Q: The target is antibiotic biosynthesis monooxygenase from Mycobacterium.

Target sequence: MPVTVILELKLKPESVPAAREVMGRALQVTRAFDGNLRTDVLVDEDDEAHWIIYELWDTVEHDEAYRAFRAGEGKLTELPPLLAAPPVKTRYITSDI

Starting nanobody, numbered sequentially like the target: QVQLVESGGGLVQAGDSLRLSCAASGLTSDTLALGWFRQAPGREREFVASILLFNGSTYGTDSVKGRFAISRDNAKNTMYLQMNSLKPEDTAVYYCAAKNSSLTGLSTYYWGQGTQVTVSS

Structure prediction before any mutation:
């Protein structure tokens, strides 16, 4: 069953250009990872330093394998210095509503 | 149109090695990764390993880690799976796959016809 992950990022305003580069490279890996069905970067129209990373995964297990990769060999060491606050990750199941 | 043709399967003994090949054609800028999946009798198709096209990084499932290695010859658009220390549990049909993005929707896989690997004890 597909799952959606919403990753909220609050960037330091001066770091937006660097974050675009870092996340651009990182999300190429995300989009190619087994089970990633779609990944979009949504930028708040009123605050260019406030982003939502929308991710659709084929199963919970695919999401968990990807997170394990990012906790280990795929760790994004360049991202934390660019953030104004810790990232917020929330996972949802798709409803049939 | 993406087309994938596997070769190199066969019958081997436990502990043997095999090298699978996948000739890929019709790859485009939308192709994100090439990979191998396998399906054993009565089981679901499972991910084995992949190689990302933009940087050549590779990933493999834990059950084959250290024994299988994926590689790619960029000049020939051919992908390989080197399988060492084969076990009876590796017996399956092995499928080459290409993962493409879509402008209008979800990422999708294209599949080859599969090649049988049988490992006897």
């Amino acid at each position: 069953m597909p799952v959606t992950v919403i990753l909220e990022l609050k960037l330091k305003p001066e770091s937006v250009p660097a974050a675009r580069e870092v996340m651009g490279r990182a999300l190429q890996v995300t989009r190619a990872f087994d089970g990633n069905l779609r990944t979009d970067v949504l930028v708040d129209e009123d605050d260019e330093a406030h982003w939502i990373i929308y991710e659709l995964w084929d199963t919970v297990e695919h999401d968990e394998a990807y997170r394990a990769f990012r906790a280990g060999e795929g760790k994004l060491t360049e991202l934390p210095p660019l953030l104004a606050a810790p990232p917020v990750k929330t996972r949802y199941i798709t409803s049939d509503i | 149109q993406v087309q994938l043709v596997e070769s190199g399967g066969g019958l081997v003994q436990a502990g043997d090695s095999l090298r699978l090949s996948c000739a890929a054609s019709g790859l485009t800028s939308d192709t994100l990764a090439l990979g191998w999946f396998r399906q054993a009798p009565g089981r679901e198709r499972e991910f084995v390993a992949s190689i990302l096209l933009f940087n050549g990084s590779t990933y493999g499932t834990d059950s084959v880690k250290g024994r299988f290695a994926i590689s790619r010859d960029n000049a020939k658009n051919t992908m390989y799976l080197q399988m060492n220390s084969l076990k009876p549990e590796d017996t399956a049909v092995y499928y080459c796959a290409a993962k493409n993005s879509s402008l209008t929707g979800l990422s999708t896989y294209y599949w080859g016809q599969g090649t049988q690997v049988t490992v006897s004890s």

A: All structures and outcomes here are computed, with predicted complexes judged at their interface, and none is measured.

Q: What does the binder change L52I, in CDR2, do?

A: It is predicted to be advantageous and becomes the current lead. Like leucine, isoleucine rests against V29 and A32 of a target helix. Its branch lies nearer the backbone, which may settle the loop differently: binder F54 now reaches target R25, and binder Y59 and S107 gain hydrogen bonds to the backbone of target D34 and N36. S107 does lose some packing against target L37.

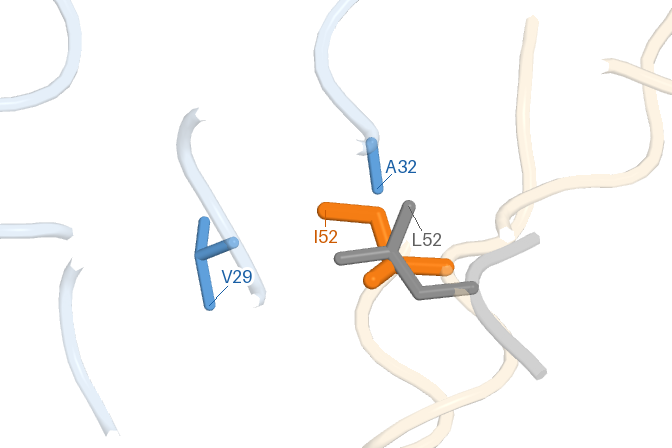
L52I beside target V29 and A32, with the old side chain gray, the new one orange and target residues blue. Only one of the repeated predictions is pictured each time, with dashes for its possible hydrogen bonds; only those that persist from model to model count as bonds in the text.

Q: And I52Y at the same position?

A: This is expected to be a far weaker binder, so isoleucine stays. The variant cannot be placed reliably on the target. A long aromatic ring plausibly overfills the space beside target V29 and A32.

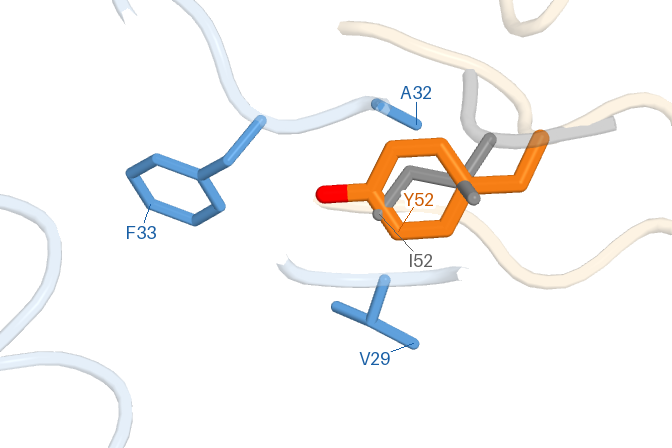
I52Y with target V29, A32 and F33.

Q: How do Y59F in CDR2 and K99Y in CDR3 fare together?

A: They are predicted to be severely damaging, and both are dropped. In the current lead, Y59 touches target F33 and hydrogen-bonds to the D34 backbone, while K99 bonds to the backbone of target R31, F33 and N36. No trustworthy complex emerges for the variant. Tyrosine cannot mimic lysine's charged tip among backbone carbonyls, but neither change is isolated.

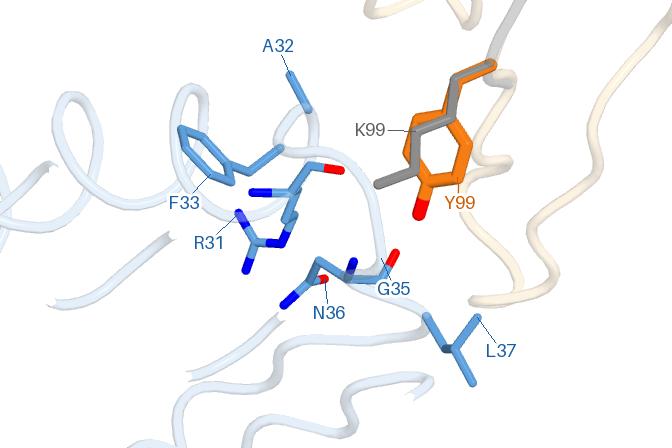
K99Y laid onto the earlier design's pose, near target R31, A32, F33 and N36.

Q: What about Y59N with G105L, in CDR3?

A: A far weaker binder is expected, and the current lead stands. Asparagine removes the ring beside target F33, and leucine adds bulk where glycine's backbone bonds to target R38. With the binding arrangement now uncertain, either could be responsible.

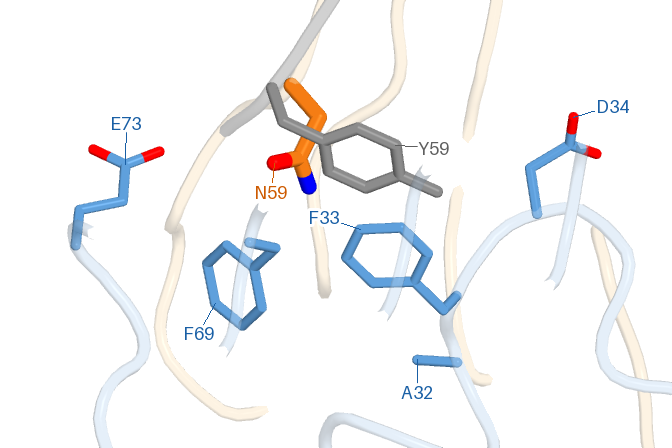
Y59N with target A32, F33, D34, F69 and E73.

Q: What happens with L106W in CDR3?

A: It is predicted to be tolerated, with no real gain, and is not adopted. Tryptophan keeps leucine's contacts with target L37 and R38 and extends to L56, while the backbone of binder T104 bonds to R38. These target strands evidently have room for a large ring.

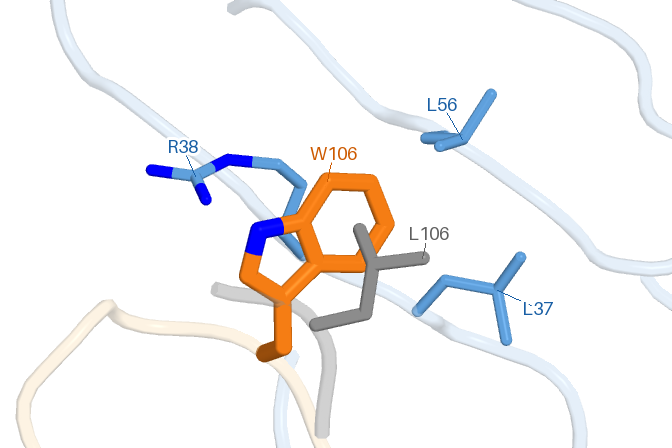
L106W against target L37, R38 and L56.

Q: And its neighbour, S107T?

A: The prediction is neutral, so serine remains. Threonine preserves the hydrogen bond to the target N36 backbone and the backbone pairing with L37, and its hydroxyl also bonds to the L37 backbone. The bond from binder T104 to target R38 appears again.

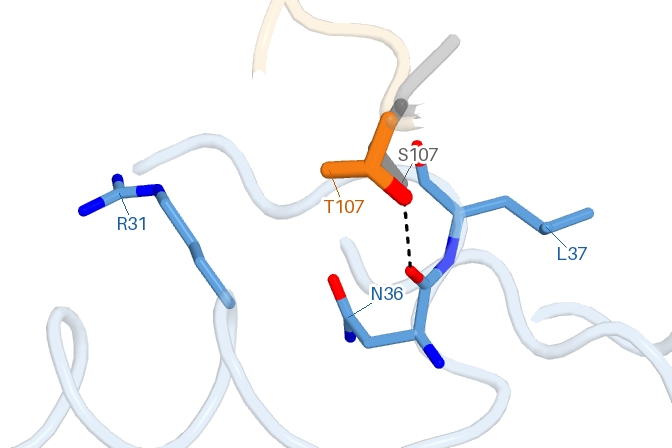
S107T with target R31, N36 and L37.

Q: What does F54I do in CDR2?

A: It is predicted to be tolerated, leaving the current lead as it is. Phenylalanine lies along target R25 and Q28, whereas isoleucine meets only Q28. The ring's reach to R25 seems dispensable.

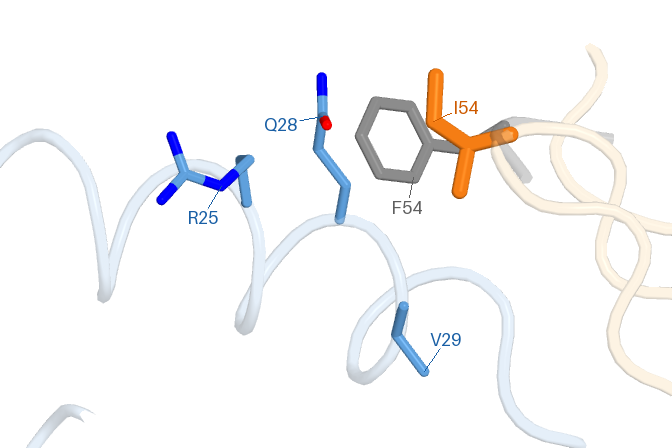
F54I beside target R25, Q28 and V29.

Q: How about S101L in CDR3?

A: Expected binding is about the same, and the change is set aside. Neither side chain makes a lasting contact with the target, although binder T104 once more bonds to target R38.

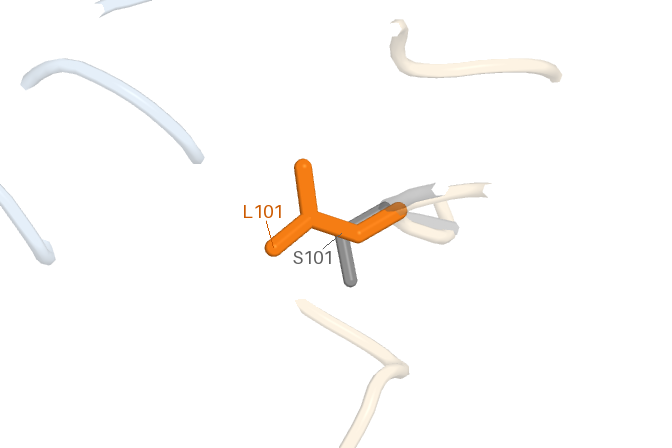
S101L, with no target residue close enough to be drawn.

Q: What comes of Y59E?

A: It is predicted to be severely damaging and is discarded. Tyrosine's contacts with target F33 and D34 give way to a complex too uncertain to read. Glutamate may suffer from bringing negative charge near target D34 and E73, and it is a poor partner for the F33 ring.

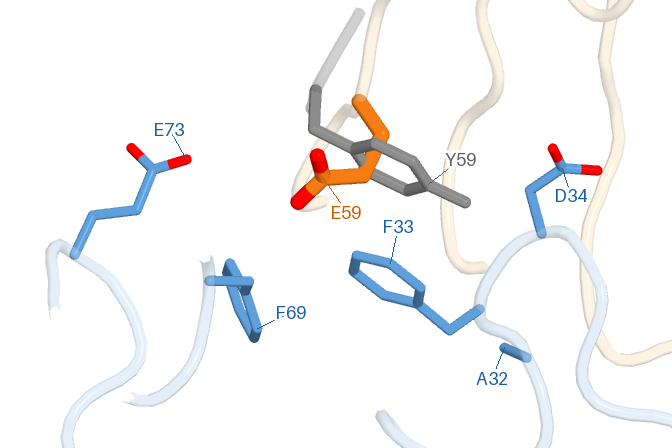
Y59E with target F33, D34, F69 and E73.

Q: What if L106W and S107T are combined?

A: The pair is expected to make a stronger binder and becomes the current lead. W106 spans target L37, R38 and L56, and binder T104 bonds to R38. T107 keeps the bonds it makes alone and now also presses against L37. Each change is neutral separately, so the benefit seems to need both, perhaps because together they seat CDR3 more snugly on the strand.

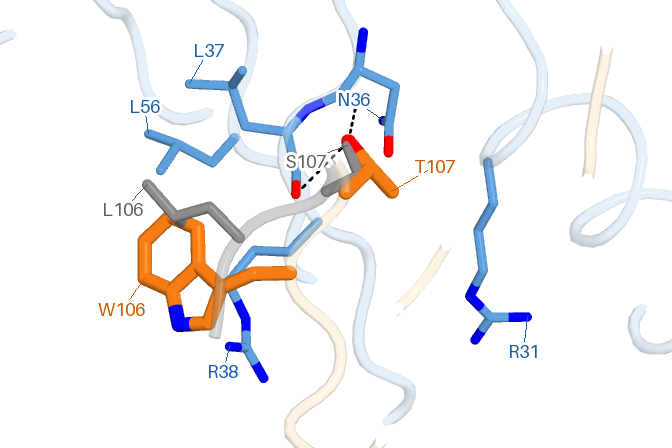
L106W and S107T with target R31, N36, L37, R38 and L56.

Q: How does F54W compare?

A: A weaker binder is expected, so phenylalanine stays. Tryptophan still touches target R25 and Q28 and even adds a hydrogen bond to Q28. The contacts do not explain the loss.

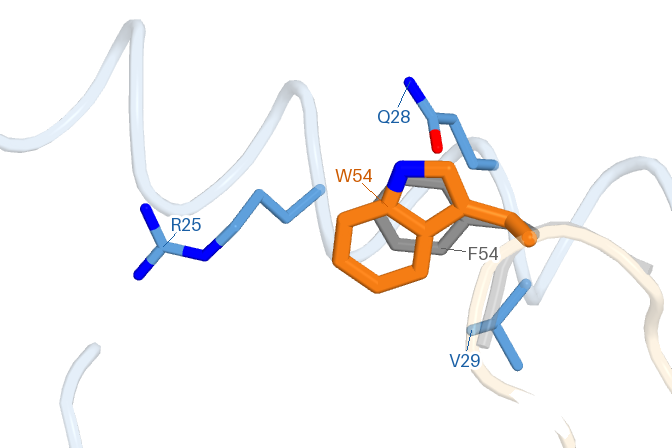
F54W beside target R25, Q28 and V29.

Q: What is the effect of Y59P?

A: Proline is predicted to be advantageous and joins the current lead. It retains contact with target F33 but gives up tyrosine's hydrogen bond to the D34 backbone, so that bond appears optional. Its rigid nonpolar ring may steady the end of CDR2, though the contacts alone do not account for the gain.

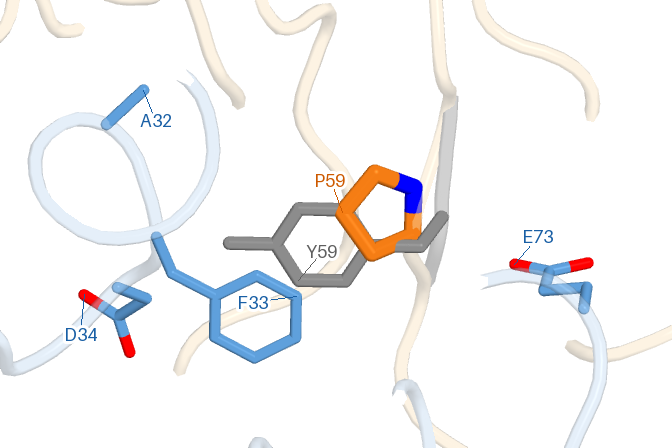
Y59P with target A32, F33, D34 and E73.

Q: And F54H together with G105Y?

A: These are predicted to be strongly damaging, and neither is kept. Histidine holds target Q28 but loses R25. Glycine only grazes target L37 and R38 in the current lead, whereas tyrosine turns toward R31. Since isoleucine at 54 loses R25 harmlessly, bulk at 105 is a suspect, but histidine's polarity could also matter.

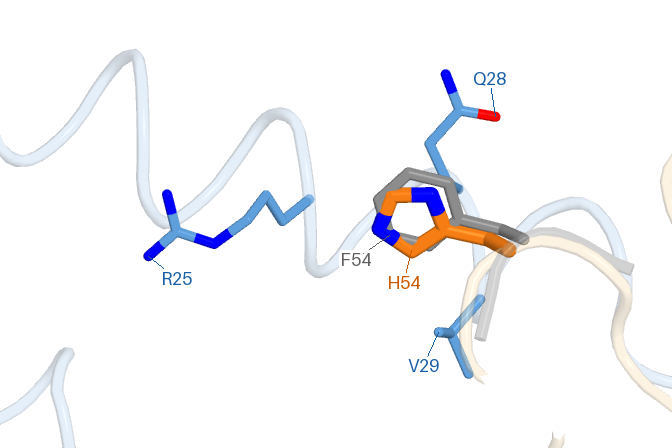
F54H with target R25, Q28 and V29.

Q: What about L32R, in CDR1, with K99Y?

A: The variant is expected to be a much weaker binder and is dropped, with no dependable placement on the target. Binder L32 normally leans on target R31 and A32, so arginine would put like charges together. K99Y again removes the lysine that bonds to the target backbone. Both explanations are plausible, and this step cannot separate them.

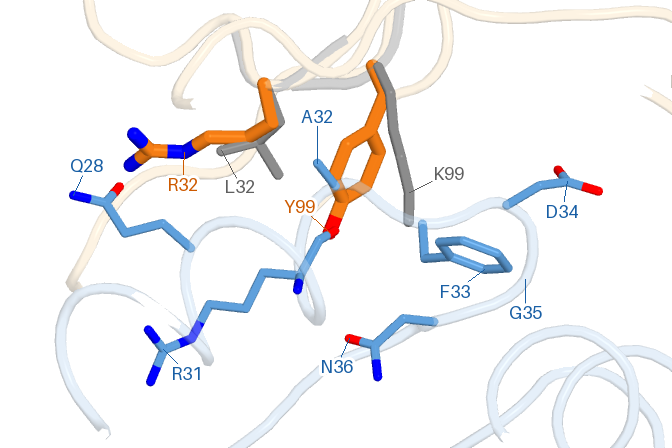
L32R and K99Y laid onto the earlier design's pose, near target R31, A32, F33 and N36.

Q: How do F54I and S101L behave as a pair?

A: Together they are predicted to be advantageous, giving a new current lead. I54 again keeps target Q28 and releases R25. Position 101, previously out of contact, now lays leucine against target R31, probably along its nonpolar stem. Binder T107 also reaches R31, and binder S57 meets target F69. Both changes are neutral singly in an earlier lead, so their pairing or the intervening changes may explain the difference.

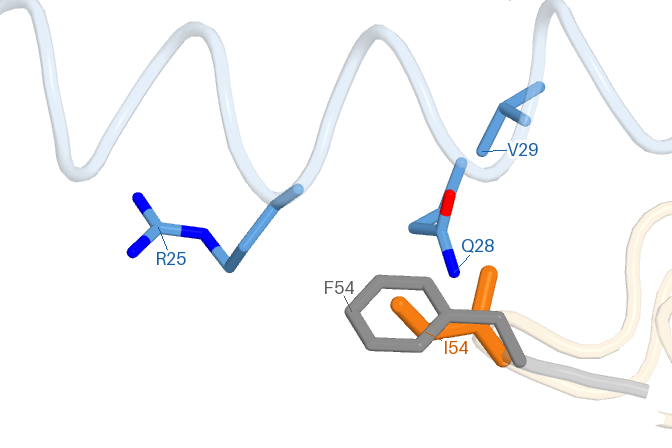
F54I near target R25, Q28 and V29.

Q: What about P59Y, with S102L in CDR3?

A: This is predicted to be tolerated without improvement, so the current lead holds. Tyrosine keeps target F33 and restores the bond to the D34 backbone, while binder T107 loses target R31. Position 102 has no persistent target contact with either residue. Proline's earlier edge is not evident here, though the second change clouds the comparison.

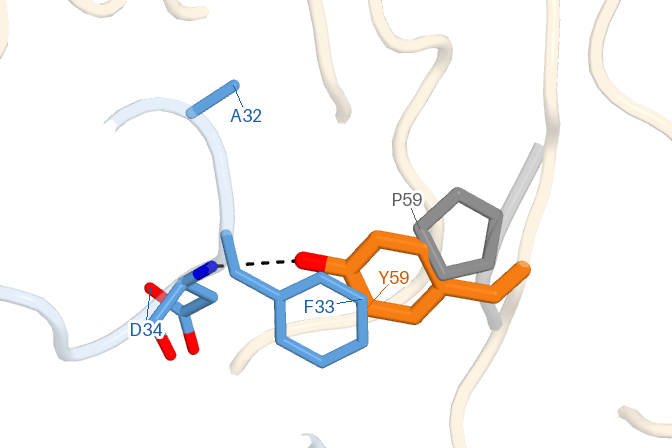
P59Y with target A32, F33 and D34.

Q: What follows from I52N and L101Q?

A: A far weaker binder is expected, and both are rejected. Isoleucine fits against target V29, A32 and F33, which asparagine merely skims. Q101 keeps target R31 and adds hydrogen bonds to R31, N36 and T39. Binder I54 and N55 now meet target V29, but binder F37, S57 and P59 lose target D34, F69 and F33 respectively. The new bonds apparently cannot replace the nonpolar fit, although neither change is tested alone.

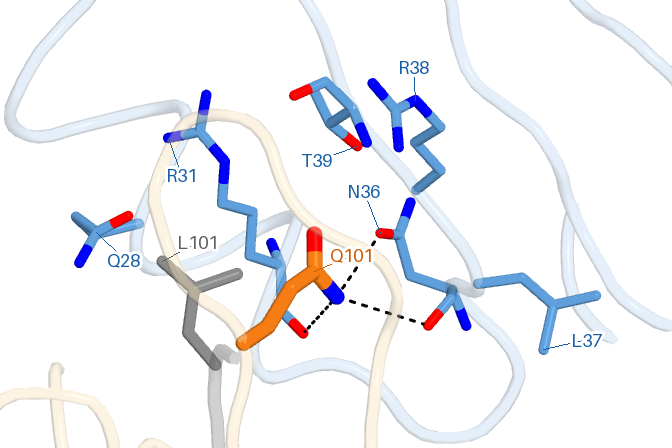
L101Q with target R31, N36, L37, R38 and T39.

Q: What does S29D do in the binder's CDR1?

A: No real change in binding is predicted, and serine stays. Neither residue engages the target consistently, which probably explains why the added charge matters little.

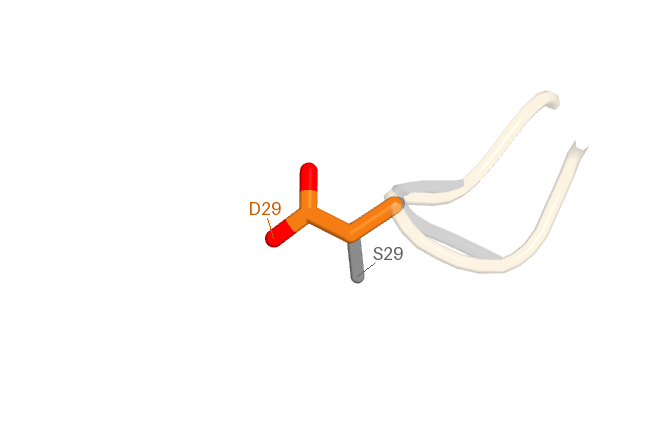
S29D, with no target residue near enough to be drawn.

Q: And G105L with T107V?

A: The combination is predicted to be damaging and is not carried forward. L105 only brushes the target from L37 to D40. Valine keeps the backbone pairing and side-chain contact with target L37 but loses R31 and, lacking a hydroxyl, threonine's bonds to the N36 and L37 backbone. Binder F37 and Y109 also lose target D34. The missing hydroxyl, the replaced glycine or both may be responsible.

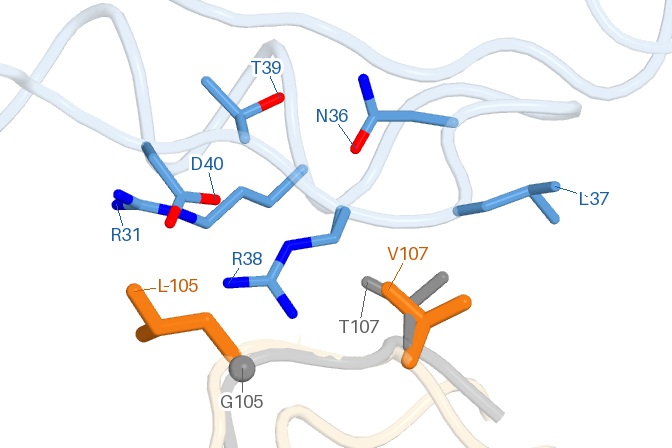
G105L and T107V with target R31, N36, L37, R38, T39 and D40.

Q: Which design comes out best overall?

A: The one carrying L52I, F54I, Y59P, S101L, L106W and S107T. It is expected to be a far stronger binder than the start, and its interface is confidently modelled.

Final sequence: QVQLVESGGGLVQAGDSLRLSCAASGLTSDTLALGWFRQAPGREREFVASIILINGSTPGTDSVKGRFAISRDNAKNTMYLQMNSLKPEDTAVYYCAAKNLSLTGWTTYYWGQGTQVTVSS

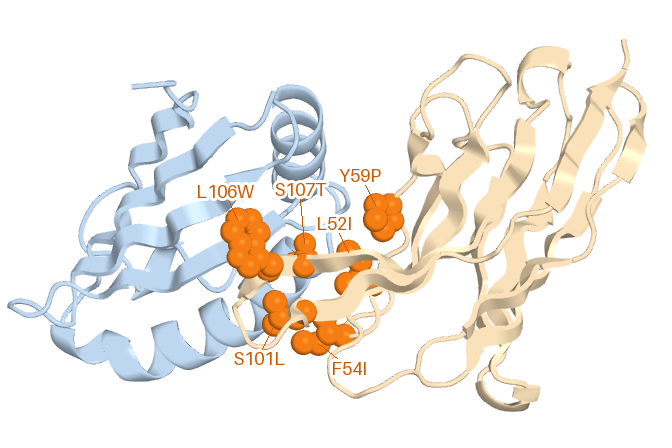
The whole final complex, with the target pale blue, the binder pale orange and side chains that differ from the start as orange spheres.

Q: What does this target want from a binder?

A: The predictions favor compact nonpolar side chains along the target's helix and the loop after it: isoleucine at binder 52 against V29, A32 and F33, isoleucine or phenylalanine at 54 against Q28, and leucines at 32 and 101 against R31. Binder 59 suits proline or tyrosine beside target F33.

They also favor hydrogen bonds to the target's exposed backbone, from lysine at binder 99 to R31, F33 and N36, and from threonine at 107 to N36 and L37. That threonine works best alongside tryptophan at 106, which covers target L37, R38 and L56. Binder F37, F47 and Y109 surround target D34, though no step varies them.

The clearest things to avoid are tyrosine at binder 52, tryptophan at 54 and glutamate at 59. Replacing binder L32, K99 or G105, putting asparagine at 52 or removing the hydroxyl at 107 also looks risky, but that evidence comes only from paired changes. Extra hydrogen bonds alone do not ensure better predicted binding, and changes that are neutral singly can be worth combining.